# Editing a nanobody against an allophanate hydrolase domain

The target was an allophanate hydrolase C-terminal domain-containing protein from Actinomycetes.

Target sequence: MALIFLNGGGMRGGPLHHQLQGTPLLCVARSAPRYRYFSVGDRFPAMHASGSGRVVGEVYDVPLTVLRDHLLPAEPPELEIGVIELADGSAALATVLRDAYLDSRELTDITAVGDWRAYLAGKP

Starting nanobody, numbered sequentially rather than by an antibody scheme: QLQLVESGGGLVQAGGSLRLSCTASGSTWLMGWFRQGPGKEREFVAYILVDDGSTYYADSVKGRFTISRDNAKNTLYLQMNSLKSEDTAVYYCAALDDDDDFKAVWGKGTRVTVSS

Predicted starting complex, target first:
């Protein structure tokens, strides 16, 4: 089992939520205020530990087999698994932006929104 | 094509209350409210997930505003209490439809003016 913080398409209502294979939500959470948050070409969001923003997400306690076989294979190449801090000071796994992609022209800084579902719903 | 129609905007004194409504013409998986104040960028207010009713709020409105939805009427509500002059804005209903996970649909907006 691994604690995973989802902040993109794997959250409830998202197109990748089925990859959780029925794993129930533990809680809604925010990250600590240590992150920048990006939209990557409006295809998926990305956190990076280089800012002062908070990110809204959902915490799941995921079987390692679900992580290996469903969640990780669905991740884009721009992201890697890392360990992030939650607002309560606890740690969770999350996918984060690889440093090599920080200069990508596809990035839009959405730290001020801090919530992928809110960002998508707010697009013109 | 999914269409959204807002109503309920108006002029209200600070400390007052107002309820906005938004009716959707089709299926959605997320519905929410956004607002744009004078000289400001559009900002998130609140959203609700259609399937289980989970709600999310911007920090600036948490505790004062309540989002809800009537599934039978396909209607979204925003109950706004303890209104402040900073809440003056055009309020827009938005939704993500089931046919396009990343394309939002917007209403035309309803104006809320909070007088001091």
């Amino acid at each position: 089992m691994a604690l995973i913080f989802l902040n993109g398409g794997g959250m409830r209502g998202g197109p990748l939520h089925h990859q959780l294979q029925g794993t129930p939500l533990l809680c809604v959470a925010r990250s600590a205020p240590r992150y920048r948050y990006f939209s990557v070409g409006d295809r998926f969001p990305a956190m990076h530990a280089s800012g002062s923003g908070r990110v809204v997400g959902e915490v799941y306690d995921v079987p390692l087999t679900v992580l290996r076989d469903h969640l990780l294979p669905a991740e884009p190449p721009e992201l890697e698994i890392g360990v992030i801090e939650l607002a309560d000071g606890s740690a969770a796994l999350a996918t984060v932006l690889r440093d090599a992609y920080l200069d990508s022209r596809e990035l839009t800084d959405i730290t001020a929104v801090g919530d992928w579902r809110a960002y998508l719903a707010g697009k013109p | 094509q999914l269409q959204l129609v807002e109503s309920g905007g108006g002029l209200v004194q600070a400390g007052g209350s107002l309820r906005l409504s938004c009716t959707a013409s089709g299926s959605t998986w997320l519905m929410g409210w956004f607002r744009q104040g004078p000289g400001k960028e559009r900002e998130f207010v609140a959203y609700i997930l259609v399937d289980d009713g989970s709600t999310y709020y911007a920090d600036s409105v948490k505790g004062r505003f309540t989002i809800s939805r009537d599934n039978a009427k396909n209607t979204l509500y925003l109950q706004m209490n303890s209104l402040k002059s900073e809440d003056t804005a055009v309020y827009y209903c938005a939704a993500l439809d089931d046919d396009d996970d990343f394309k939002a649909v917007w209403g035309k907006g309803t104006r809320v003016t909070v007088s001091s």

All structures and binding effects here were computed, not measured.

1. Y to M at position 56 and L to N at position 96 of the binder: a worse binder, by prediction. Y56 had hydrogen-bonded to the target's R12 and R117 and rested against its V28, V56 and R117, while L96 had met its helix at L120 and A121. The mutant could not be placed reliably on the target. Losing the tyrosine's hydroxyl and ring could have been responsible, as could putting a polar amide against a nonpolar patch. Neither edit was kept.

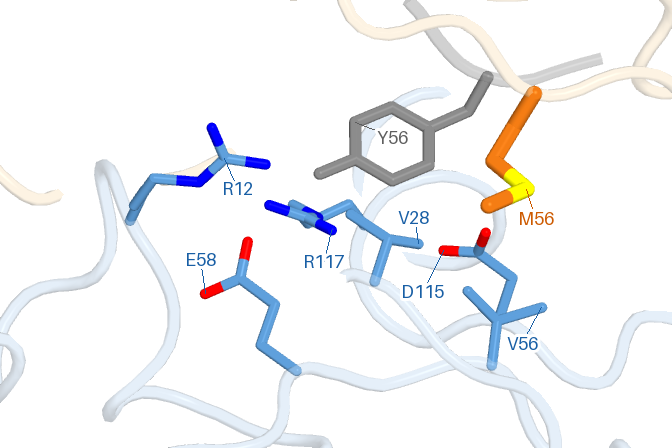
Y to M at position 56, with the old side chain in gray, the new one in orange and target residues, including R12, V56 and R117, in blue. Throughout, dashed lines are the polar contacts of just the one model drawn; the description keeps to bonds found in a majority of the models.

2. Computed for L to D at position 49: much weaker binding to the target. The binder's L49 had lain against the target's R117, and the mutant had no dependable binding pose. An acid beside an arginine can look attractive, but arginine also has a hydrocarbon stem and a flat face that suit nonpolar neighbors. The shorter aspartate probably gave up that fit without being positioned to pair with the charge.

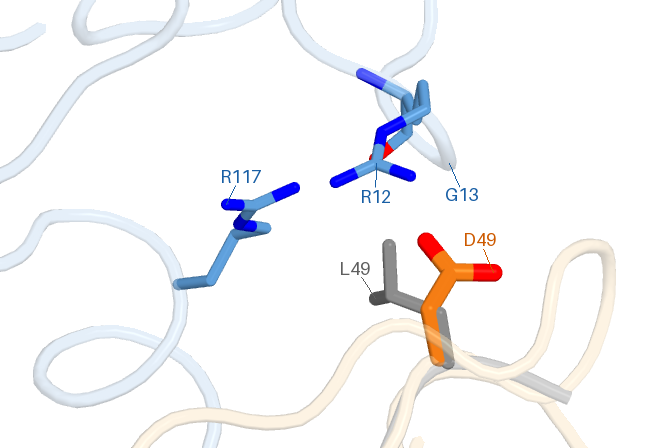
L to D at position 49, overlaid on the earlier design's pose, with target residues R12, G13 and R117.

3. Y to F at position 47 was predicted to weaken binding to the target greatly. The binder's Y47 had sat against the target's D115, R117 and A118, hydrogen-bonding to D115 and R117. Phenylalanine kept the ring and lacked only the hydroxyl, yet the mutant's placement became uncertain. That suggested the hydroxyl's hydrogen bonds were central to holding this end of the target's helix.

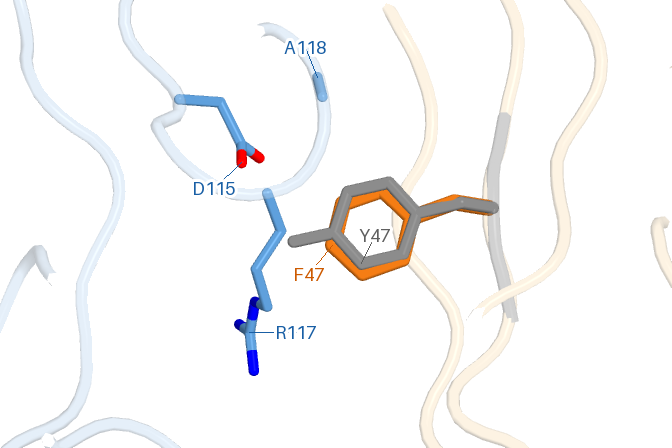
Y to F at position 47, superimposed on the earlier pose, beside the target's D115, R117 and A118.

4. Y to D at position 56: a far worse predicted binder. Aspartate offered a negative charge where the tyrosine had hydrogen-bonded to the target's R12 and R117, but no convincing complex emerged. It was probably too short to reach those arginines in the same way, and it had no ring to cover the target's V28 and V56. The starting nanobody remained the best design so far.

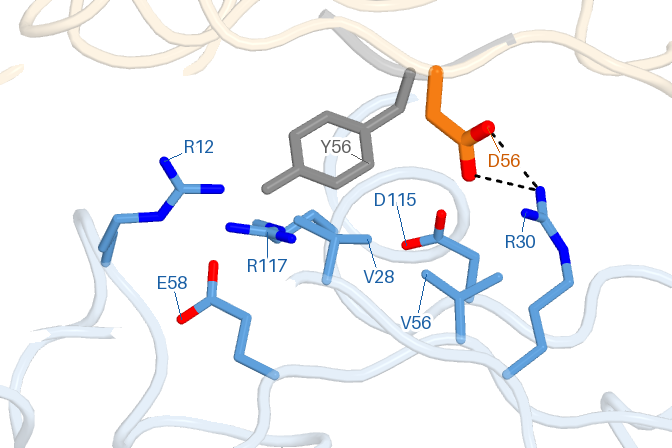
Y to D at position 56, among target residues including R12, V28, V56 and R117.

5. Computed for D to I at position 101: tighter binding to the target. The binder's D101 had made no lasting contact, whereas I101 settled against P15 in a target loop. Proline's ring is a small nonpolar surface, and a branched hydrocarbon probably suited it better than a carboxylate that prefers water. This mutant became the best design so far, and I101 was carried forward.

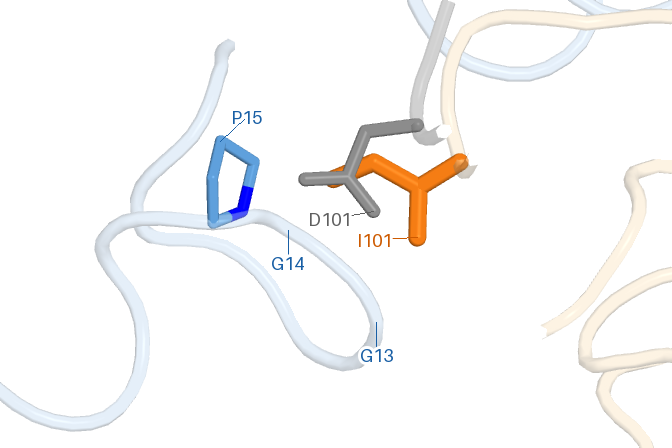
D to I at position 101, with the target's G13, G14 and P15.

6. F to Y at position 102 and K to R at position 103: a better binder, as modelled. The binder's Y102 touched the target's P15 and L120, just as F102 had, and neither lysine nor arginine at 103 engaged the target consistently. The contacts therefore did not explain the gain, and neither edit could be credited alone. Both joined I101 in the best design so far.

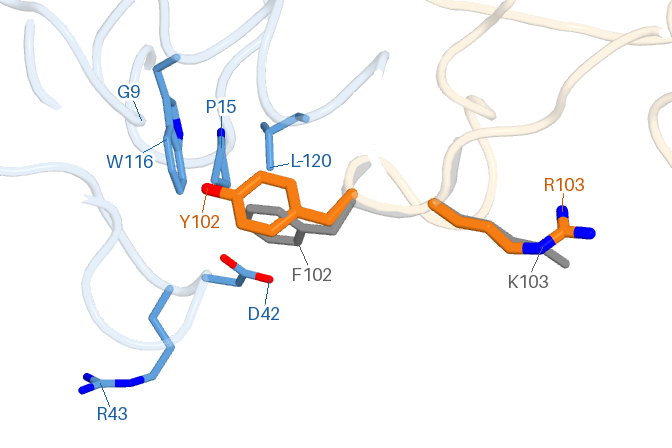
F to Y at position 102 and K to R at position 103, with target residues including P15, R43, W116 and L120.

7. L to Y at position 49 was expected to weaken binding to the target sharply. In the best design so far, L49 touched the target's R12 as well as its R117. With tyrosine there, the nanobody had no well-defined position on the target. The larger, more rigid side chain may have crowded the arginines that neighboring binder residues relied on for hydrogen bonds.

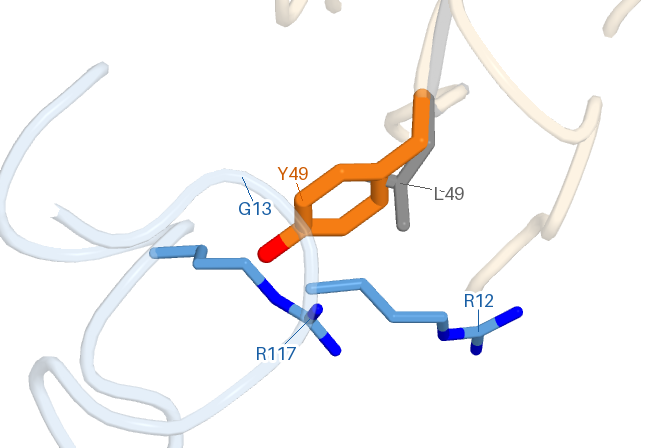
L to Y at position 49, laid over the earlier pose, near the target's R12, G13 and R117.

8. Computed for S to K at position 54: far weaker binding to the target. The binder's S54 had formed a hydrogen bond with the target's R12, and the mutant gave no trustworthy arrangement to inspect. Serine's oxygen can accept a hydrogen bond from arginine, while lysine's charged amine cannot. The edit probably removed that bond and added repulsion between positive charges.

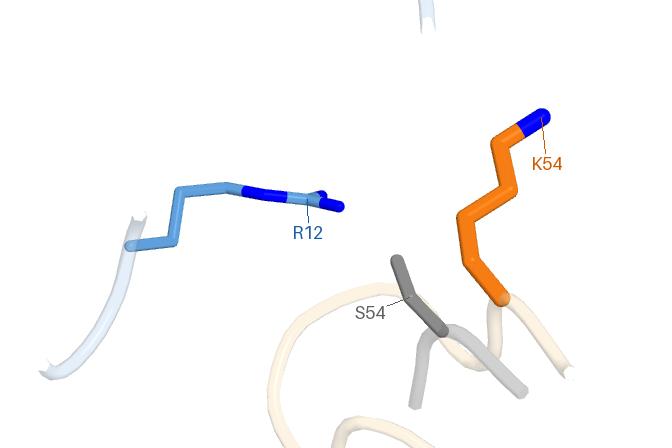
S to K at position 54, next to the target's R12.

9. S to E at position 54: a worse binder in the prediction. The binder's E54 still touched the target's R12, but the serine's hydrogen bond was gone and no salt bridge replaced it. The setback was smaller than with lysine, as the opposite charge might suggest. Even so, this spot seemed to favor a short, well-placed hydroxyl over a long side chain of either charge, and S54 stayed.

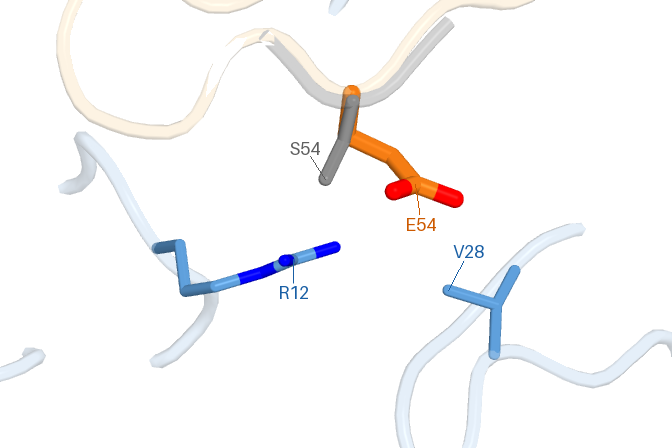
S to E at position 54, with target residues R12 and V28.

10. L to F at position 96 greatly weakened predicted binding to the target. The binder's L96 had fitted against L120 and A121 on the target's helix, and where the mutant would sit was unclear. Phenylalanine is also hydrophobic, so shape was the likelier problem. A broad, flat ring may not have fitted the space that the branched leucine filled.

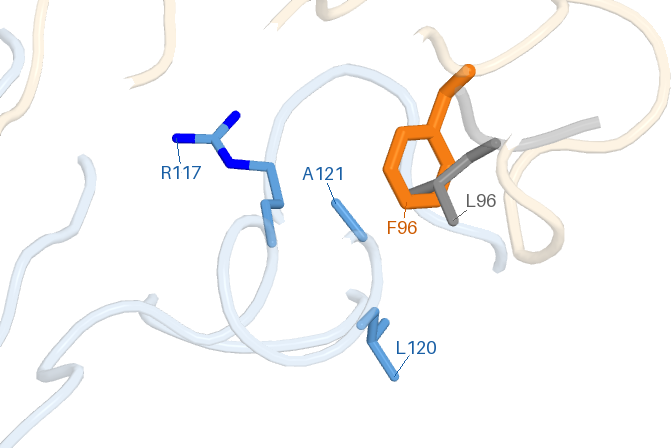
L to F at position 96, alongside the target's R117, L120 and A121.

11. Computed for Y to K at position 56: much weaker binding to the target. The binder's K56 formed a salt bridge with the target's D115, but gave up the tyrosine's hydrogen bonds to R12 and R117 and its packing against V28, V56 and R117. Elsewhere, the binder's W29 lost touch with the target's R117, and the binder's D59 lost its salt bridge to the target's R30. The new charge pair apparently could not repay such a wide disturbance, so Y56 was retained.

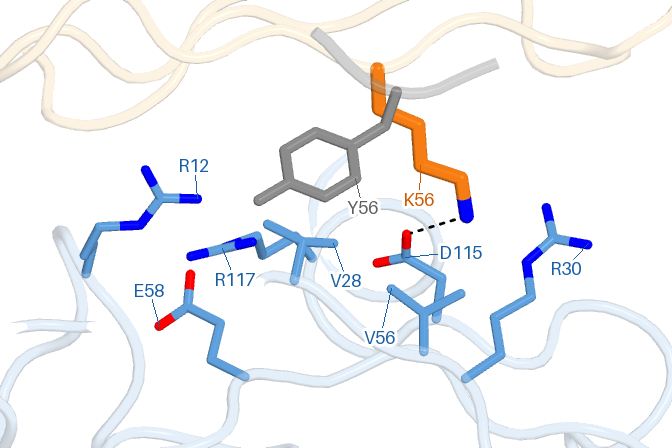
Y to K at position 56, with target residues including R12, R30, D115 and R117.

12. Y to D at position 47 and I to L at position 101 together weakened modelled binding to the target severely. The binder's Y47 had hydrogen-bonded to the target's D115 and R117, and I101 had leaned on the target's P15. The mutant's contacts were too uncertain to read. Position 47 was the stronger suspect, since phenylalanine there had already been costly and aspartate could repel the target's D115. The leucine edit was not tested alone, however, so its share was unknown, and both were dropped.

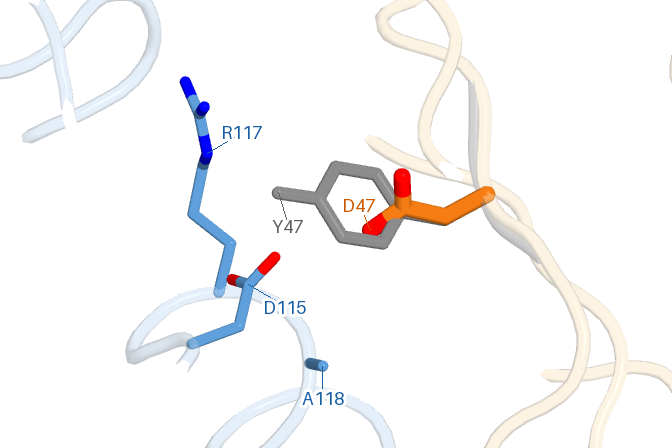
Y to D at position 47, overlaid on the earlier pose, with the target's D115, R117 and A118.

13. Y to W at position 102: a much worse binder, by prediction. The binder's W102 kept the tyrosine's contacts with the target's P15 and L120 and also reached its W116, so the contacts alone did not account for the loss. The bulkier ring may have strained the nanobody's loop or fitted awkwardly. Touching more of the target was no guarantee of a better design, and Y102 stayed.

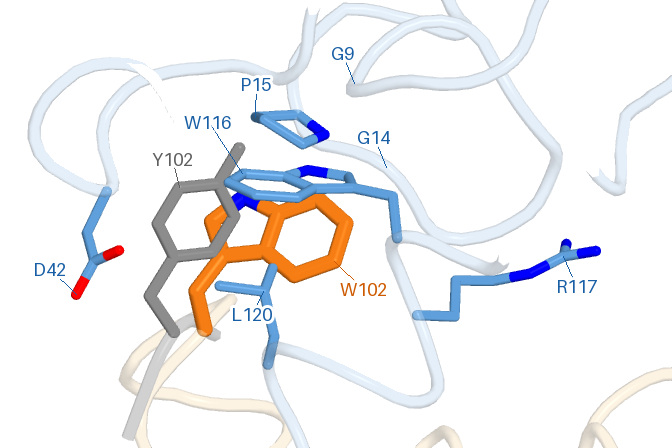
Y to W at position 102, among target residues including P15, W116 and L120.

14. Computed for A to N at position 104: tighter binding to the target. The binder's A104 had simply touched the target's A121. N104 kept that contact, reached the target's K123 and hydrogen-bonded to the backbone of both residues. The binder's Y102 also gained a backbone hydrogen bond with K123, while its W106 lost one to the backbone of A121. Backbone groups at the end of a helix often lack partners, which may explain why an amide suited this spot. N104 joined the best design so far.

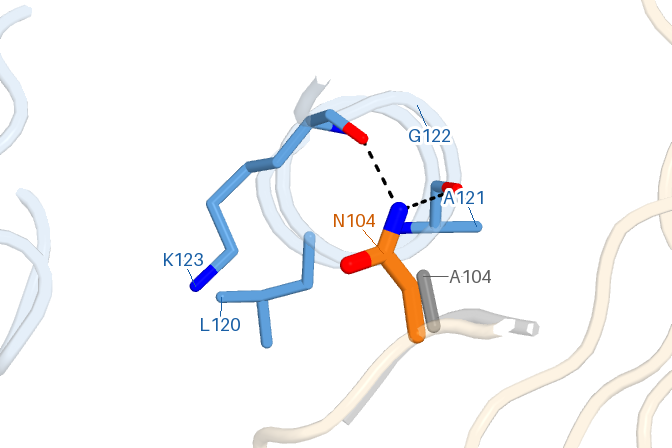
A to N at position 104, with the target's L120, A121, G122 and K123.

15. L to W at position 49 was predicted to weaken binding to the target by a wide margin. The leucine had nestled against the target's R12 and R117, and the tryptophan mutant yielded no credible pose. Crowding was a plausible cause, as it had been for tyrosine. Taken with the aspartate result, this suggested that the position needed a side chain both nonpolar and moderate in size.

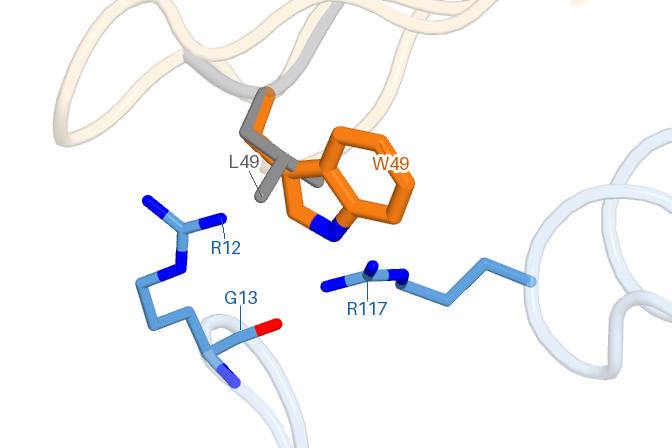
L to W at position 49, superimposed on the earlier pose, beside target residues R12, G13 and R117.

16. L to D at position 30: a far worse binder, as computed. The binder's L30 had pressed against the target's R117, and the mutant could not be positioned with any certainty. The result echoed aspartate at position 49. In both places, nonpolar cover for this arginine appeared to be worth more than a nearby negative charge, which is costly to bury without a well-aligned partner.

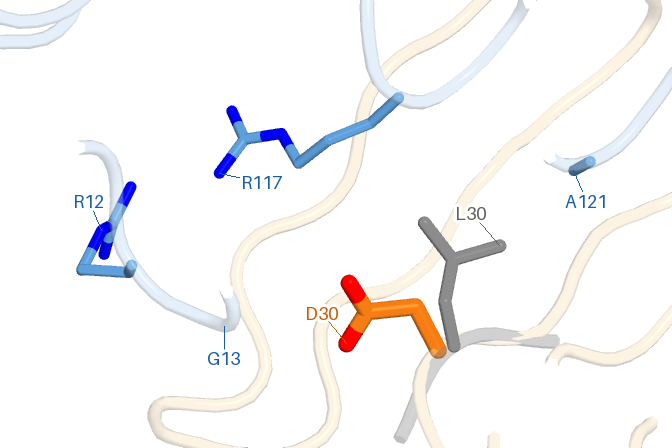
L to D at position 30, with the target's R12, G13, R117 and A121.

17. Computed for D to S at position 52: much weaker binding to the target. The binder's D52 had formed a salt bridge with the target's R12, which a neutral serine could not reproduce, and the mutant's binding mode was unresolved. Unlike the acids introduced elsewhere, this one already met its arginine, and it probably helped anchor the nanobody to that loop. The edit was not kept.

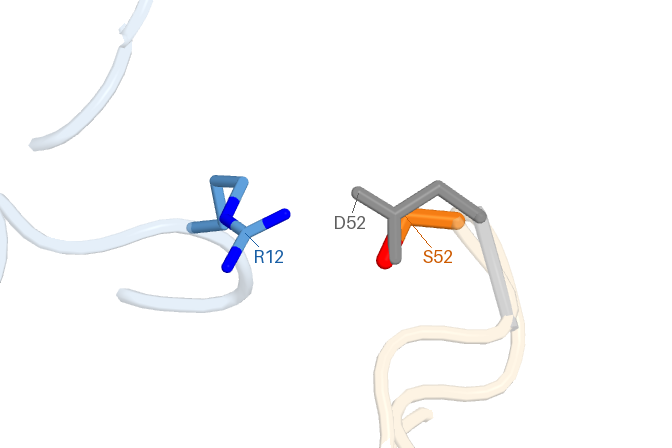
D to S at position 52, near the target's R12.

The best design overall was mutant 14, which was predicted to bind far better than the starting nanobody and had a confidently modelled interface. It carried D to I at position 101, F to Y at position 102, K to R at position 103 and A to N at position 104.

Final sequence: QLQLVESGGGLVQAGGSLRLSCTASGSTWLMGWFRQGPGKEREFVAYILVDDGSTYYADSVKGRFTISRDNAKNTLYLQMNSLKSEDTAVYYCAALDDDDIYRNVWGKGTRVTVSS

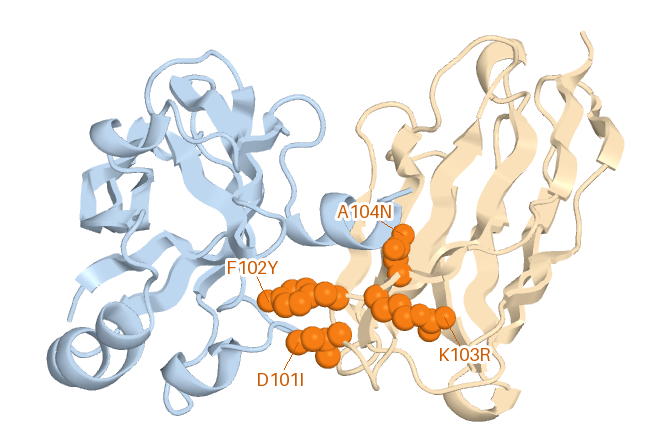
The whole final complex, with the target in pale blue, the binder in pale orange and the side chains that differ from the start as orange spheres.

The predictions favored a binder that held the target's R12 and R117 with a precise mix of side chains. That meant tyrosines at 47 and 56 for rings and hydrogen bonds, leucines at 30 and 49 for nonpolar cover, aspartate at 52 for a salt bridge and a small serine at 54. Every mutant that altered this group fared worse. The binder's W29, F34, F44, D59 and W106 also contacted the target, but were never edited.

The predicted gains came in the nanobody's third binding loop. They favored a hydrophobic residue at 101 against the target's P15 and an amide at 104 facing the backbone at the end of the target's helix. Tyrosine at 102 and arginine at 103 were favored as a pair, while leucine remained the preferred fit at 96 against the target's L120 and A121.

The predictions argued against larger rings at 49, 96 and 102, long charged side chains at 54, and lysine at 56. They also disfavored removing the hydroxyl at 47 or the charge at 52, and trading a well-fitted leucine or tyrosine for an acid merely because a target arginine lay nearby.